# Reading a Binding Site: Substitutions at a FYVE-Type Zinc Finger

How does an antibody grip a small surface made of loops, where greasy side chains, acids and bases sit almost shoulder to shoulder? The target is a FYVE-type domain-containing protein from Aphanomyces; FYVE domains are small zinc-binding folds. The binder is an antibody Fv, with a heavy chain (VH) and a light chain (VL), each numbered sequentially along the chain shown. All structures and outcomes here are computed, and no experiment has tested them.

Target sequence: MTGCDVTRWSRGSRCKECNCEFNILVRRHICRRCGFSYCFEHSTRRIALPSQGYKDPVRVCDDCFEWASKQFHLGEDDIYSGGE

Starting design, VH and VL: VH: EVQLQESGPSLVKPSQTLSLTCSVTGDSITKNFWSWIRKFPGNKLEYMGYINYEGSTNYHPSLKSRISITRDTSKNQHYLQLSSVTTEDTATYYCANLRKHYWGEGTLVTVSA VL: DIVLTQSPATLSVTPGDSVSLSCRASQSIGKMLHWYQQKSHESPRLLIKYASRLQSGIPSRFSGSGSGTDFTLSINSVETEDFGMYFCQQLFSSTLTFGGGTKLEIK

Backbone model:
């Protein structure tokens, strides 16, 4: 394993899920697990990512939330579900 | 309560520059996005562009060569300039904060010889 | 640019009627569509966000539906205060565009 994380967040101009463009009405959000950009509607979930050093819930996309929830067996965090 | 008010000449001659002021009360223009929208005869709306809280602008591509949006933070005002107007630029001009859903009352500008 | 085509251009109704207004997009925009109302001598007012989310303070007789390219604004039992212009707006593209509008008028 490398001793250095060279992964870079992707800051594309579009939501990776729905392909809408970020604009005055559509803000960019970054999934803390995959590093891709999403609109609010596709990044409403939050979950802890201890393997990445995030002990408290952080913003993730839907796919990464589903992945992380399976790693915890119990790891859903409803505090941020359905909210802004 | 936030209020927006457009002001400026109601009549502009072809080839001149249309200049409008948006006066904002109840909120600071340094904290929001401030847009211009126009409504043509026949009720078609066109988004023109914005100036953000840092003074950066974004313009509709069809207007990019003719439009300028500026601000004066000490007066809490935003300005629209549209150069080289033709009769096709006759419209009611609105300033707005589209994120917070505030609109001015609009001002009719007629471009006529 | 993404073109939004609203139909009908004019809809004449009697108070108490229920109506549907159409907005069609030139390409799929998901649910990235807002609806606005503009009454005579007033500025536009947001009614519906993201195709179907009723804005706070808007009467429940208003509803929105659709996704992709076909969208509908419905008014159940039109009231006299509802007459005016209705516009759709897409927010899928950074080049924001509006529909041509539907005029709701008294028969």
């Amino acid at each position: 394993m490398t001793g250095c994380d060279v992964t870079r967040w992707s800051r594309g101009s579009r939501c990776k899920e729905c392909n809408c463009e970020f604009n005055i009405l559509v803000r960019r959000h970054i999934c803390r697990r995959c590093g891709f950009s999403y609109c609010f509607e596709h990044s409403t979930r939050r979950i802890a990512l201890p393997s990445q050093g995030y002990k408290d819930p952080v913003r993730v996309c839907d796919d990464c939330f589903e992945w992380a929830s399976k790693q915890f067996h119990l790891g859903e965090d409803d505090i941020y579900s359905g909210g802004e | 309560e936030v209020q927006l008010q457009e002001s400026g000449p109601s009549l502009v001659k072809p080839s001149q520059t249309l200049s409008l002021t948006c006066s904002v009360t109840g909120d600071s223009i340094t904290k929001n996005f401030w847009s211009w929208i126009r409504k043509f005869p026949g009720n078609k709306l066109e988004y023109m562009g914005y100036i953000n809280y840092e003074g950066s602008t974004n313009y509709h591509p069809s207007l990019k060569s003719r439009i300028s949006i500026t601000r004066d933070t000490s007066k809490n005002q935003h300005y629209l300039q549209l150069s080289s107007v033709t009769t096709e630029d006759t419209a009611t001009y609105y300033c707005a904060n589209l994120r917070k859903h505030y609109w001015g009352e609009g001002t009719l500008v007629t471009v006529s010889a | 640019d993404i073109v939004l085509t609203q139909s009908p251009a004019t809809l004449s109704v009697t108070p108490g009627d229920s109506v549907s207004l159409s907005c069609r997009a030139s390409q799929s925009i998901g649910k990235m569509l807002h609806w606005y109302q503009q009454k005579s001598h007033e500025s536009p007012r947001l009614l519906i966000k993201y195709a179907s989310r009723l804005q706070s303070g808007i009467p429940s007789r208003f509803s929105g539906s659709g996704s992709g390219t076909d969208f509908t604004l419905s008014i159940n039992s039109v009231e006299t205060e509802d007459f005016g212009m209705y516009f759709c707006q897409q927010l899928f593209s950074s080049t924001l565009t509006f529909g041509g509008g539907t005029k709701l008028e008294i028969k």

The site is built from target loops around C18 to R27 and C39 to H42. I24, L25 and V26 offer greasy contact, E21 and E41 are acidic, and R27 is basic. The target's exposed backbone can also hydrogen-bond. A binder must satisfy all of this at once. In the starting model, VH F33 and Y50 lie against I24, while VL loop CDR-L3 runs along N19 to V26.

Each step makes several substitutions together in the baseline, the best design so far. Try to guess each answer before reading on.

## Step 1: VL K31→R, F92→Y and T95→I

What happens when K31 in CDR-L1 becomes R, and F92 and T95 in CDR-L3 become Y and I? K31 has no steady target contact. F92 covers target N19 and C20 and pairs backbone to backbone with E21. T95 only grazes E21.

Prediction: the modelled interface improves, and this design becomes the baseline. Y92 keeps every contact of F92 and adds a side-chain hydrogen bond to the backbone of N19. R31 and I95 have no steady contact. The likely benefit is that tyrosine keeps the aromatic ring while adding a polar group.

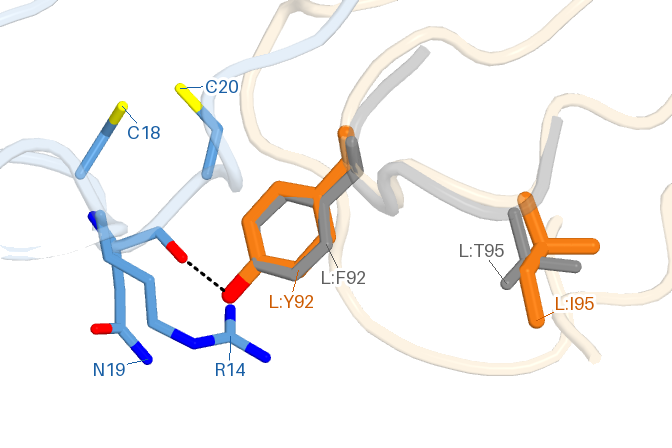
VL F92→Y and T95→I near target R14, C18, N19 and C20, with old side chains gray, new ones orange and target residues blue. Each close-up shows one of several predicted models, with close polar atoms joined by dashes; the description keeps to bonds found in a majority of the models.

## Step 2: VH R99→Y, VL R53→N and Y92→D

Can this trio work in the new baseline? VH R99, in CDR-H3, hydrogen-bonds to the backbone of I24 and lies against R27, a residue of like charge. VL R53, in CDR-L2, forms a salt bridge with E41. VL Y92 makes the contacts just described.

Prediction: affinity falls sharply, so the baseline stays. The model settles on no reliable pose, leaving no new contacts to read. One plausible factor is that D92 lacks the aromatic ring that covered N19 and C20.

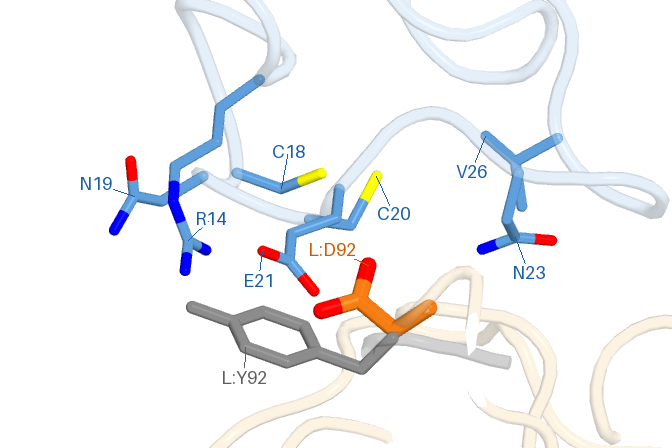
VL Y92→D laid onto the earlier design's pose, with target R14, C18, N19, C20, E21, N23 and V26.

## Step 3: VL Y50→H, L91→M and S93→H

Do two histidines and a methionine suit the light chain? Y50, in CDR-L2, rests against target E41. In CDR-L3, L91 gives a backbone hydrogen bond to N23 and covers L25 and V26, while S93 hydrogen-bonds to E21.

Prediction: the trio is expected to impair binding badly, and the baseline is unchanged. Again no dependable pose emerges. The contacts offer no explanation, and the three effects cannot be separated.

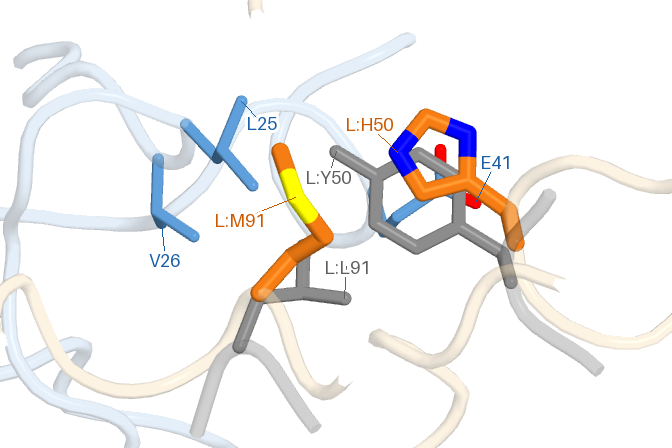
VL L91→M and Y50→H laid onto the earlier design's pose, with target L25, V26 and E41.

## Step 4: VH F33→Y, R99→K and VL S94→Y

What if two of these changes are conservative and one is bulky? VH F33, in CDR-H1, lies against I24. VH R99 bonds to the I24 backbone beside R27. VL S94, in CDR-L3, is pressed against E21 and hydrogen-bonds to it through both backbone and side chain.

Prediction: the modelled interface deteriorates severely, and the baseline holds. The new side chains have no trustworthy placement. Tyrosine is much larger than serine, so Y94 may not fit the space S94 fills.

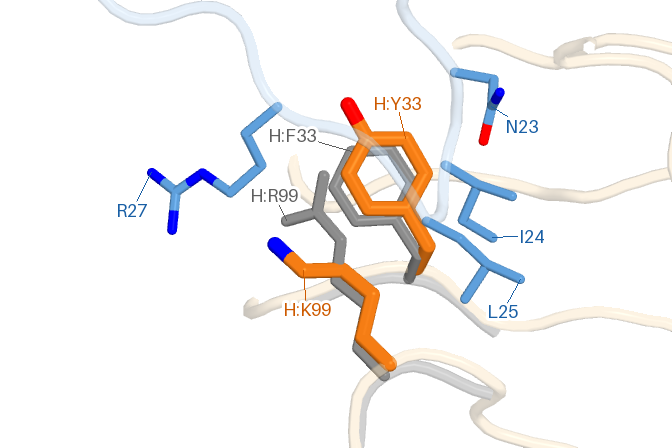
VH R99→K and F33→Y laid onto the earlier design's pose, with target N23, I24, L25 and R27.

## Step 5: VH L98→Y, VL Q89→Y and Y92→K

Can two added tyrosines make up for one removed? VH L98, in CDR-H3, and VL Q89, in CDR-L3, each only graze target L25. VL Y92 covers N19 and C20, with hydrogen bonds to N19 and E21.

Prediction: affinity drops a long way, and the baseline remains. The model is not confident of any pose. As with D92, K92 lacks an aromatic ring, which may contribute.

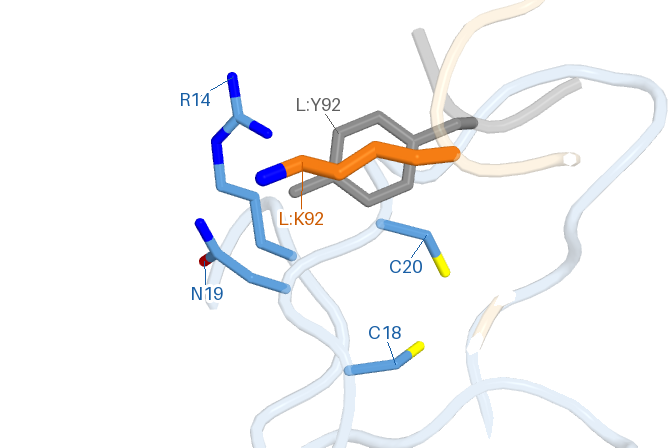
VL Y92→K near target R14, C18, N19 and C20.

## Step 6: VL Y50→A, S94→A and L96→M

How much do these three light-chain side chains matter? Y50 rests against target E41, S94 bonds to E21, and L96, in CDR-L3, sits against L25.

Prediction: binding is expected to be strongly impaired, so the baseline is kept. No firm pose is found. Alanine has no hydroxyl, so A94 cannot replace the side-chain hydrogen bond to E21; that is a likely part of the loss.

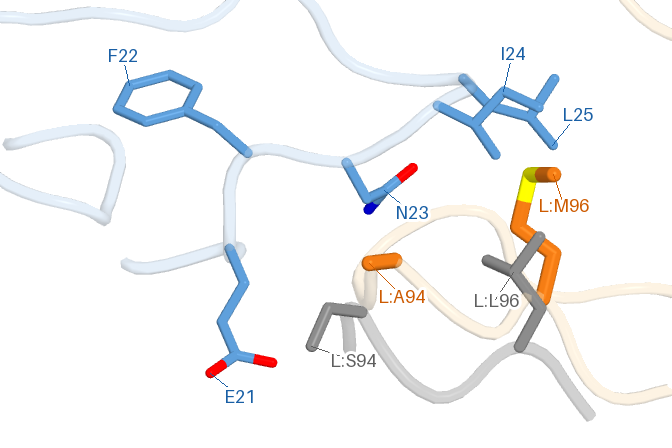
VL S94→A and L96→M laid onto the earlier design's pose, with target E21, F22, N23, I24 and L25.

## Step 7: VH R99→Q, VL G30→S, M32→K and L91→V

What follows from changing charge in both chains? VH R99 bonds to the I24 backbone but sits near R27. VL G30, in CDR-L1, has no steady contact. Its neighbor M32 covers C20 and V26, and L91 bonds to N23 through its backbone while covering L25 and V26.

Prediction: the modelled interface improves, and all four substitutions enter the baseline. Q99 keeps the hydrogen bond to I24. K32 keeps its contacts and reaches C39, V91 retains those of L91, and S30 grazes C18. Elsewhere, VH F33 now also touches R27, VH L98 rests on L25, and VL Y92 bonds to the C18 backbone. A likely contributor is the removal of a positive charge beside R27.

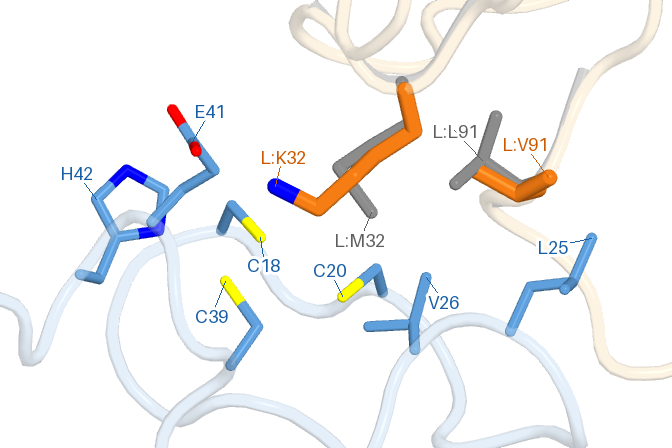
VL L91→V and M32→K near target C18, C20, L25, V26, C39, E41 and H42.

## Step 8: VL S30→K, V91→I, S93→K and S94→D

Does more charge help in the light chain? S30 grazes target C18, and V91 covers L25 and V26. S93 now hydrogen-bonds to E21 and, through its backbone, to N23. S94 bonds to E21 twice.

Prediction: affinity falls steeply, and the baseline stands. K30 lies on C18, I91 matches V91, and K93 touches E21 while keeping its N23 bond. D94 keeps only its backbone bond to E21, along with close contact. VL L96 gains contact with N23, but VH L98 leaves L25 and VL Y92 loses its bond to N19. Repulsion between acidic D94 and E21 is one plausible cause.

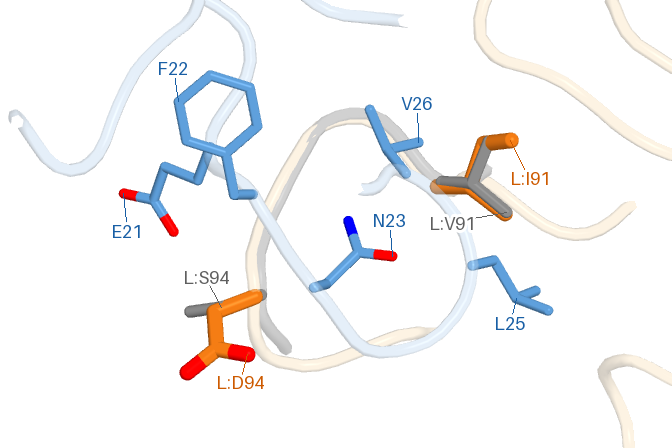
VL V91→I and S94→D near target E21, F22, N23, L25 and V26.

## Step 9: VH F33→W, L98→D and Q99→E

Can the heavy chain take a larger ring and two acids? F33 lies against target I24 and R27, L98 against L25, and Q99 bonds to the I24 backbone.

Prediction: the modelled interface deteriorates greatly, leaving the baseline as it was. No pose is reliable enough to show contacts. D98 would place a charge where leucine met greasy L25, a plausible handicap.

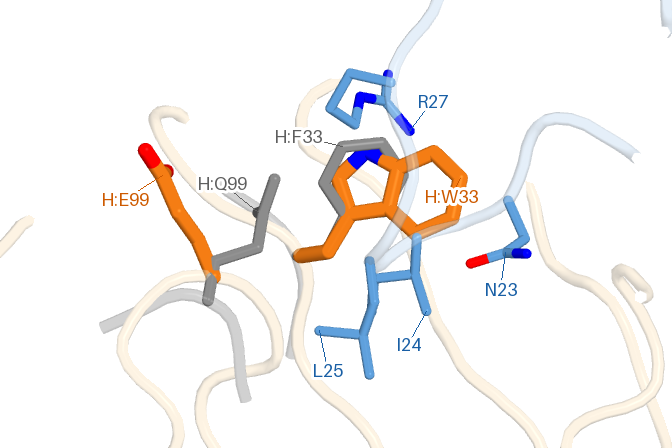
VH F33→W and Q99→E laid onto the earlier design's pose, with target N23, I24, L25 and R27.

## Step 10: VH S35→A, Q99→D and VL Y50→G

Would an acid facing R27 be worth having? VH S35, in CDR-H1, grazes I24, and Q99 bonds to the I24 backbone. VL Y50 rests against E41.

Prediction: binding is expected to be heavily impaired, and the baseline is retained. D99 does form a salt bridge with R27, but the bond to I24 is gone. A35 and G50 have no steady contact, and VL S93 loses its bond to N23. Glycine has no side chain to cover E41, which probably contributes.

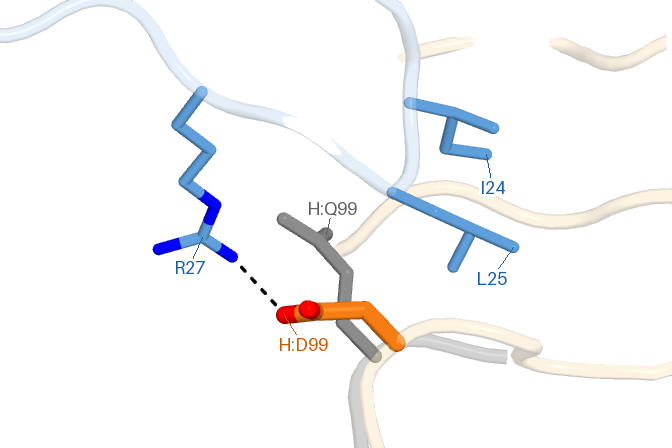
VH Q99→D near target I24, L25 and R27.

## Step 11: VH F33→V, VL S93→D and S94→T

Can small side chains serve at these three positions? VH F33 touches I24 and R27. VL S93 bonds to E21 and N23, and VL S94 bonds to E21.

Prediction: affinity declines markedly, so the baseline carries on. The model offers no secure pose. D93 would bring a negative charge close to acidic E21, a likely source of repulsion.

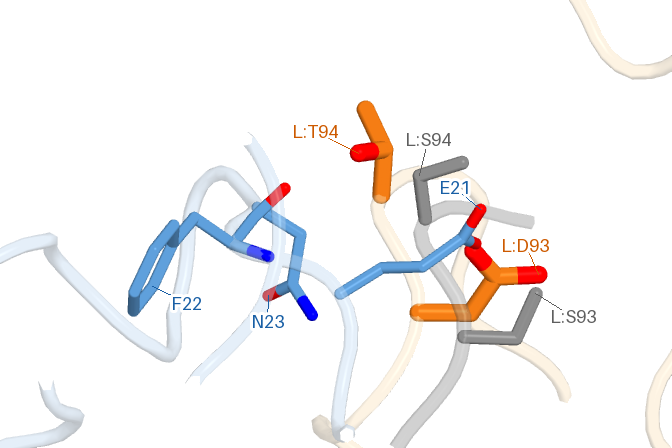
VL S94→T and S93→D laid onto the earlier design's pose, with target E21, F22 and N23.

## Step 12: VL K32→E, R53→G and Q89→S

What if the light chain gives up two positive charges? K32 covers target C20, V26 and C39. R53 now only grazes F40 and E41, and Q89 grazes L25.

Prediction: the trio is expected to impair binding severely, and the baseline does not change. No new contact can be assigned with confidence. E32 reverses the charge in a patch that includes acidic E41, which may be unfavorable.

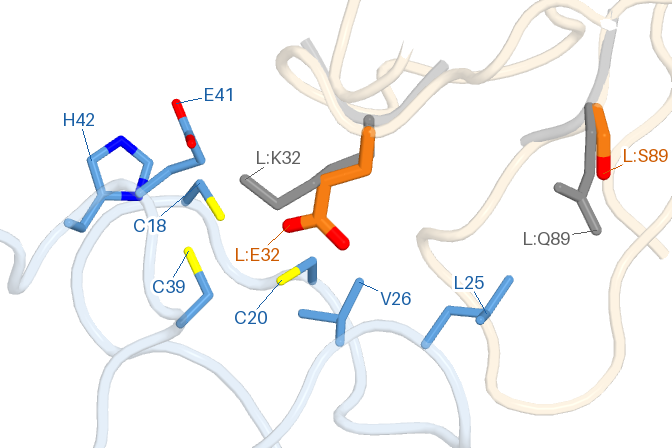
VL K32→E and Q89→S laid onto the earlier design's pose, with target C18, C20, L25, V26, C39, E41 and H42.

## Step 13: VH F33→L, S35→R and VL S94→T

Does a large basic residue fit beside the CDR-H1 phenylalanine? F33 touches I24 and R27, and S35 grazes I24. VL S94 bonds to E21.

Prediction: the modelled interface deteriorates by a wide margin, and the baseline survives. The pose is too uncertain to interpret. R35 is large and charged where a small serine neighbored greasy I24, so a poor fit is plausible.

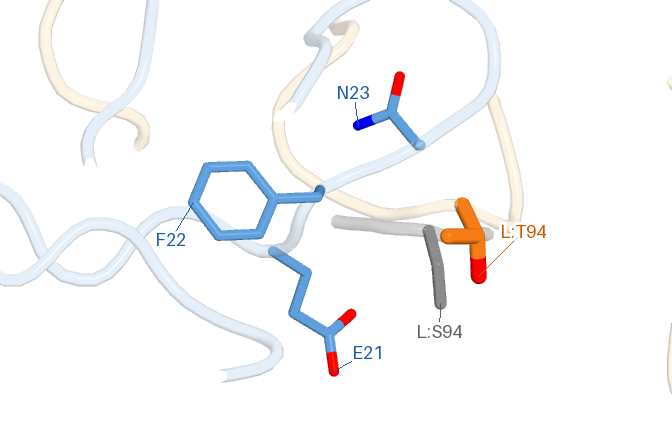
VL S94→T laid onto the earlier design's pose, with target E21, F22 and N23.

## Step 14: VH F33→L, L98→T and VL S30→L

Can leucine stand in for phenylalanine when two neighbors of the interface also change? VH F33 touches I24 and R27, VH L98 rests on L25, and VL S30 grazes C18.

Prediction: affinity falls far below that of the baseline, which stays in place. No convincing pose appears. L33 is greasy but lacks an aromatic ring, and that may matter here.

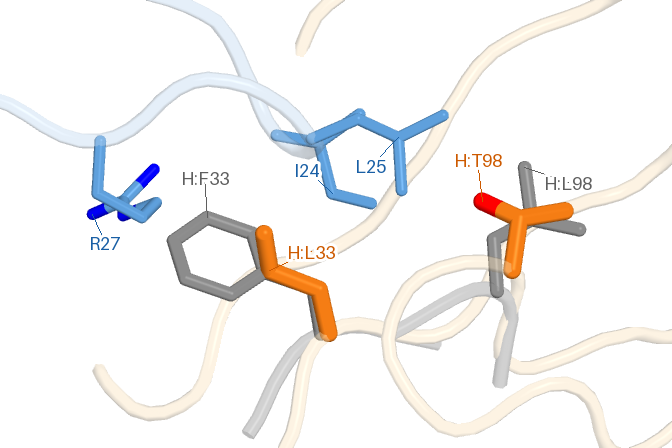
VH F33→L and L98→T laid onto the earlier design's pose, with target I24, L25 and R27.

## Step 15: VL S30→A, K32→F and Y50→K

Is it useful to move a lysine from CDR-L1 to CDR-L2? S30 grazes target C18, K32 covers C20, V26 and C39, and Y50 rests on E41.

Prediction: binding is expected to be greatly impaired, and the baseline persists. Yet K50 forms a salt bridge with E41, F32 covers C18, C20 and V26, and VL L96 gains N23. Only A30 lacks steady contact. These contacts do not explain so large a loss.

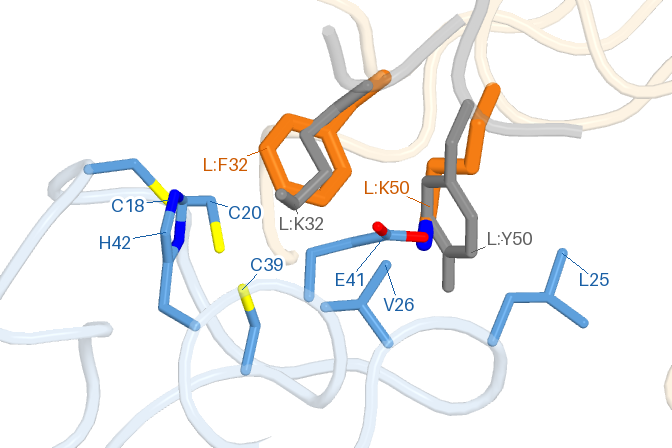
VL K32→F and Y50→K near target C18, C20, L25, V26, C39, E41 and H42.

## Step 16: VH Y53→P, VL S93→T and I95→T

What do a proline and two threonines do? VH Y53, in CDR-H2, and VL I95 have no steady contact. VL S93 bonds to E21 and N23.

Prediction: the modelled interface improves, and the trio joins the baseline. P53 and T95 still make no steady contact, and T93 only grazes E21 and N23. VH F33 loses R27, VH L98 loses L25, and VL S94 no longer presses on E21. The listed contacts do not explain the gain.

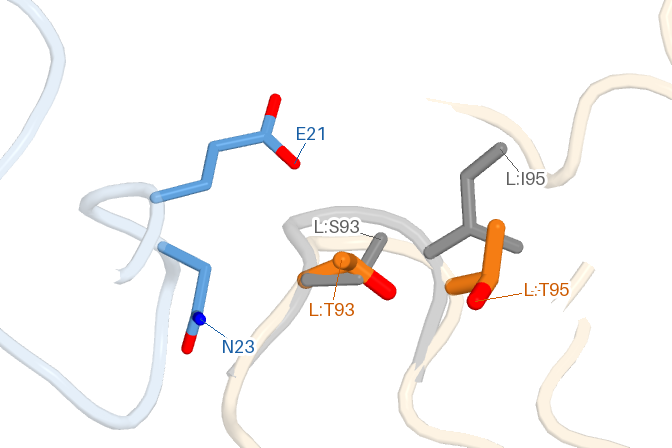
VL S93→T and I95→T near target E21 and N23.

## The design that results

The last baseline is the overall best, with a predicted affinity far above that of the start. Confidence in its modelled interface is moderate.

Final design, VH and VL: VH: EVQLQESGPSLVKPSQTLSLTCSVTGDSITKNFWSWIRKFPGNKLEYMGYINPEGSTNYHPSLKSRISITRDTSKNQHYLQLSSVTTEDTATYYCANLQKHYWGEGTLVTVSA VL: DIVLTQSPATLSVTPGDSVSLSCRASQSISRKLHWYQQKSHESPRLLIKYASRLQSGIPSRFSGSGSGTDFTLSINSVETEDFGMYFCQQVYTSTLTFGGGTKLEIK

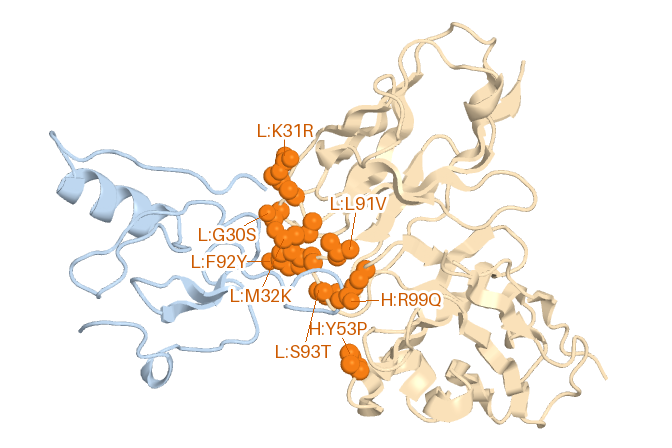
The whole final complex, with the target pale blue, the binder pale orange and side chains that differ from the start as orange spheres.

## What this target wants from a binder

Every step combined substitutions, so these lessons describe what the predictions favor, not proven single effects.

On the heavy chain, they favor aromatic residues against I24: F33, and Y50, which was never varied. Y, W, V and L at position 33 all appear in failed combinations. Position 99 favors neutral, polar Q, which hydrogen-bonds to the I24 backbone. K, Y, E and D there all accompany losses, even though D reaches R27.

On the light chain, K32 suits the patch of C20, V26 and C39. In the final model, it and R31 both form salt bridges with E41. Y50 also lies against E41 and bonds to the L25 backbone; H, A, G and K there all come with losses. Y92 supplies a ring for N19 and C20 plus hydrogen bonds, while D and K fare badly in company. S94 suits E21 by being small and able to hydrogen-bond, and Y, A, D and T are not favored. Greasy V91 and L96 cover L25 and V26.

Avoid acids beside E21, and do not count on a new salt bridge to rescue a design. Position 93 is less clear: T93 belongs to the best design despite making weaker contacts than serine.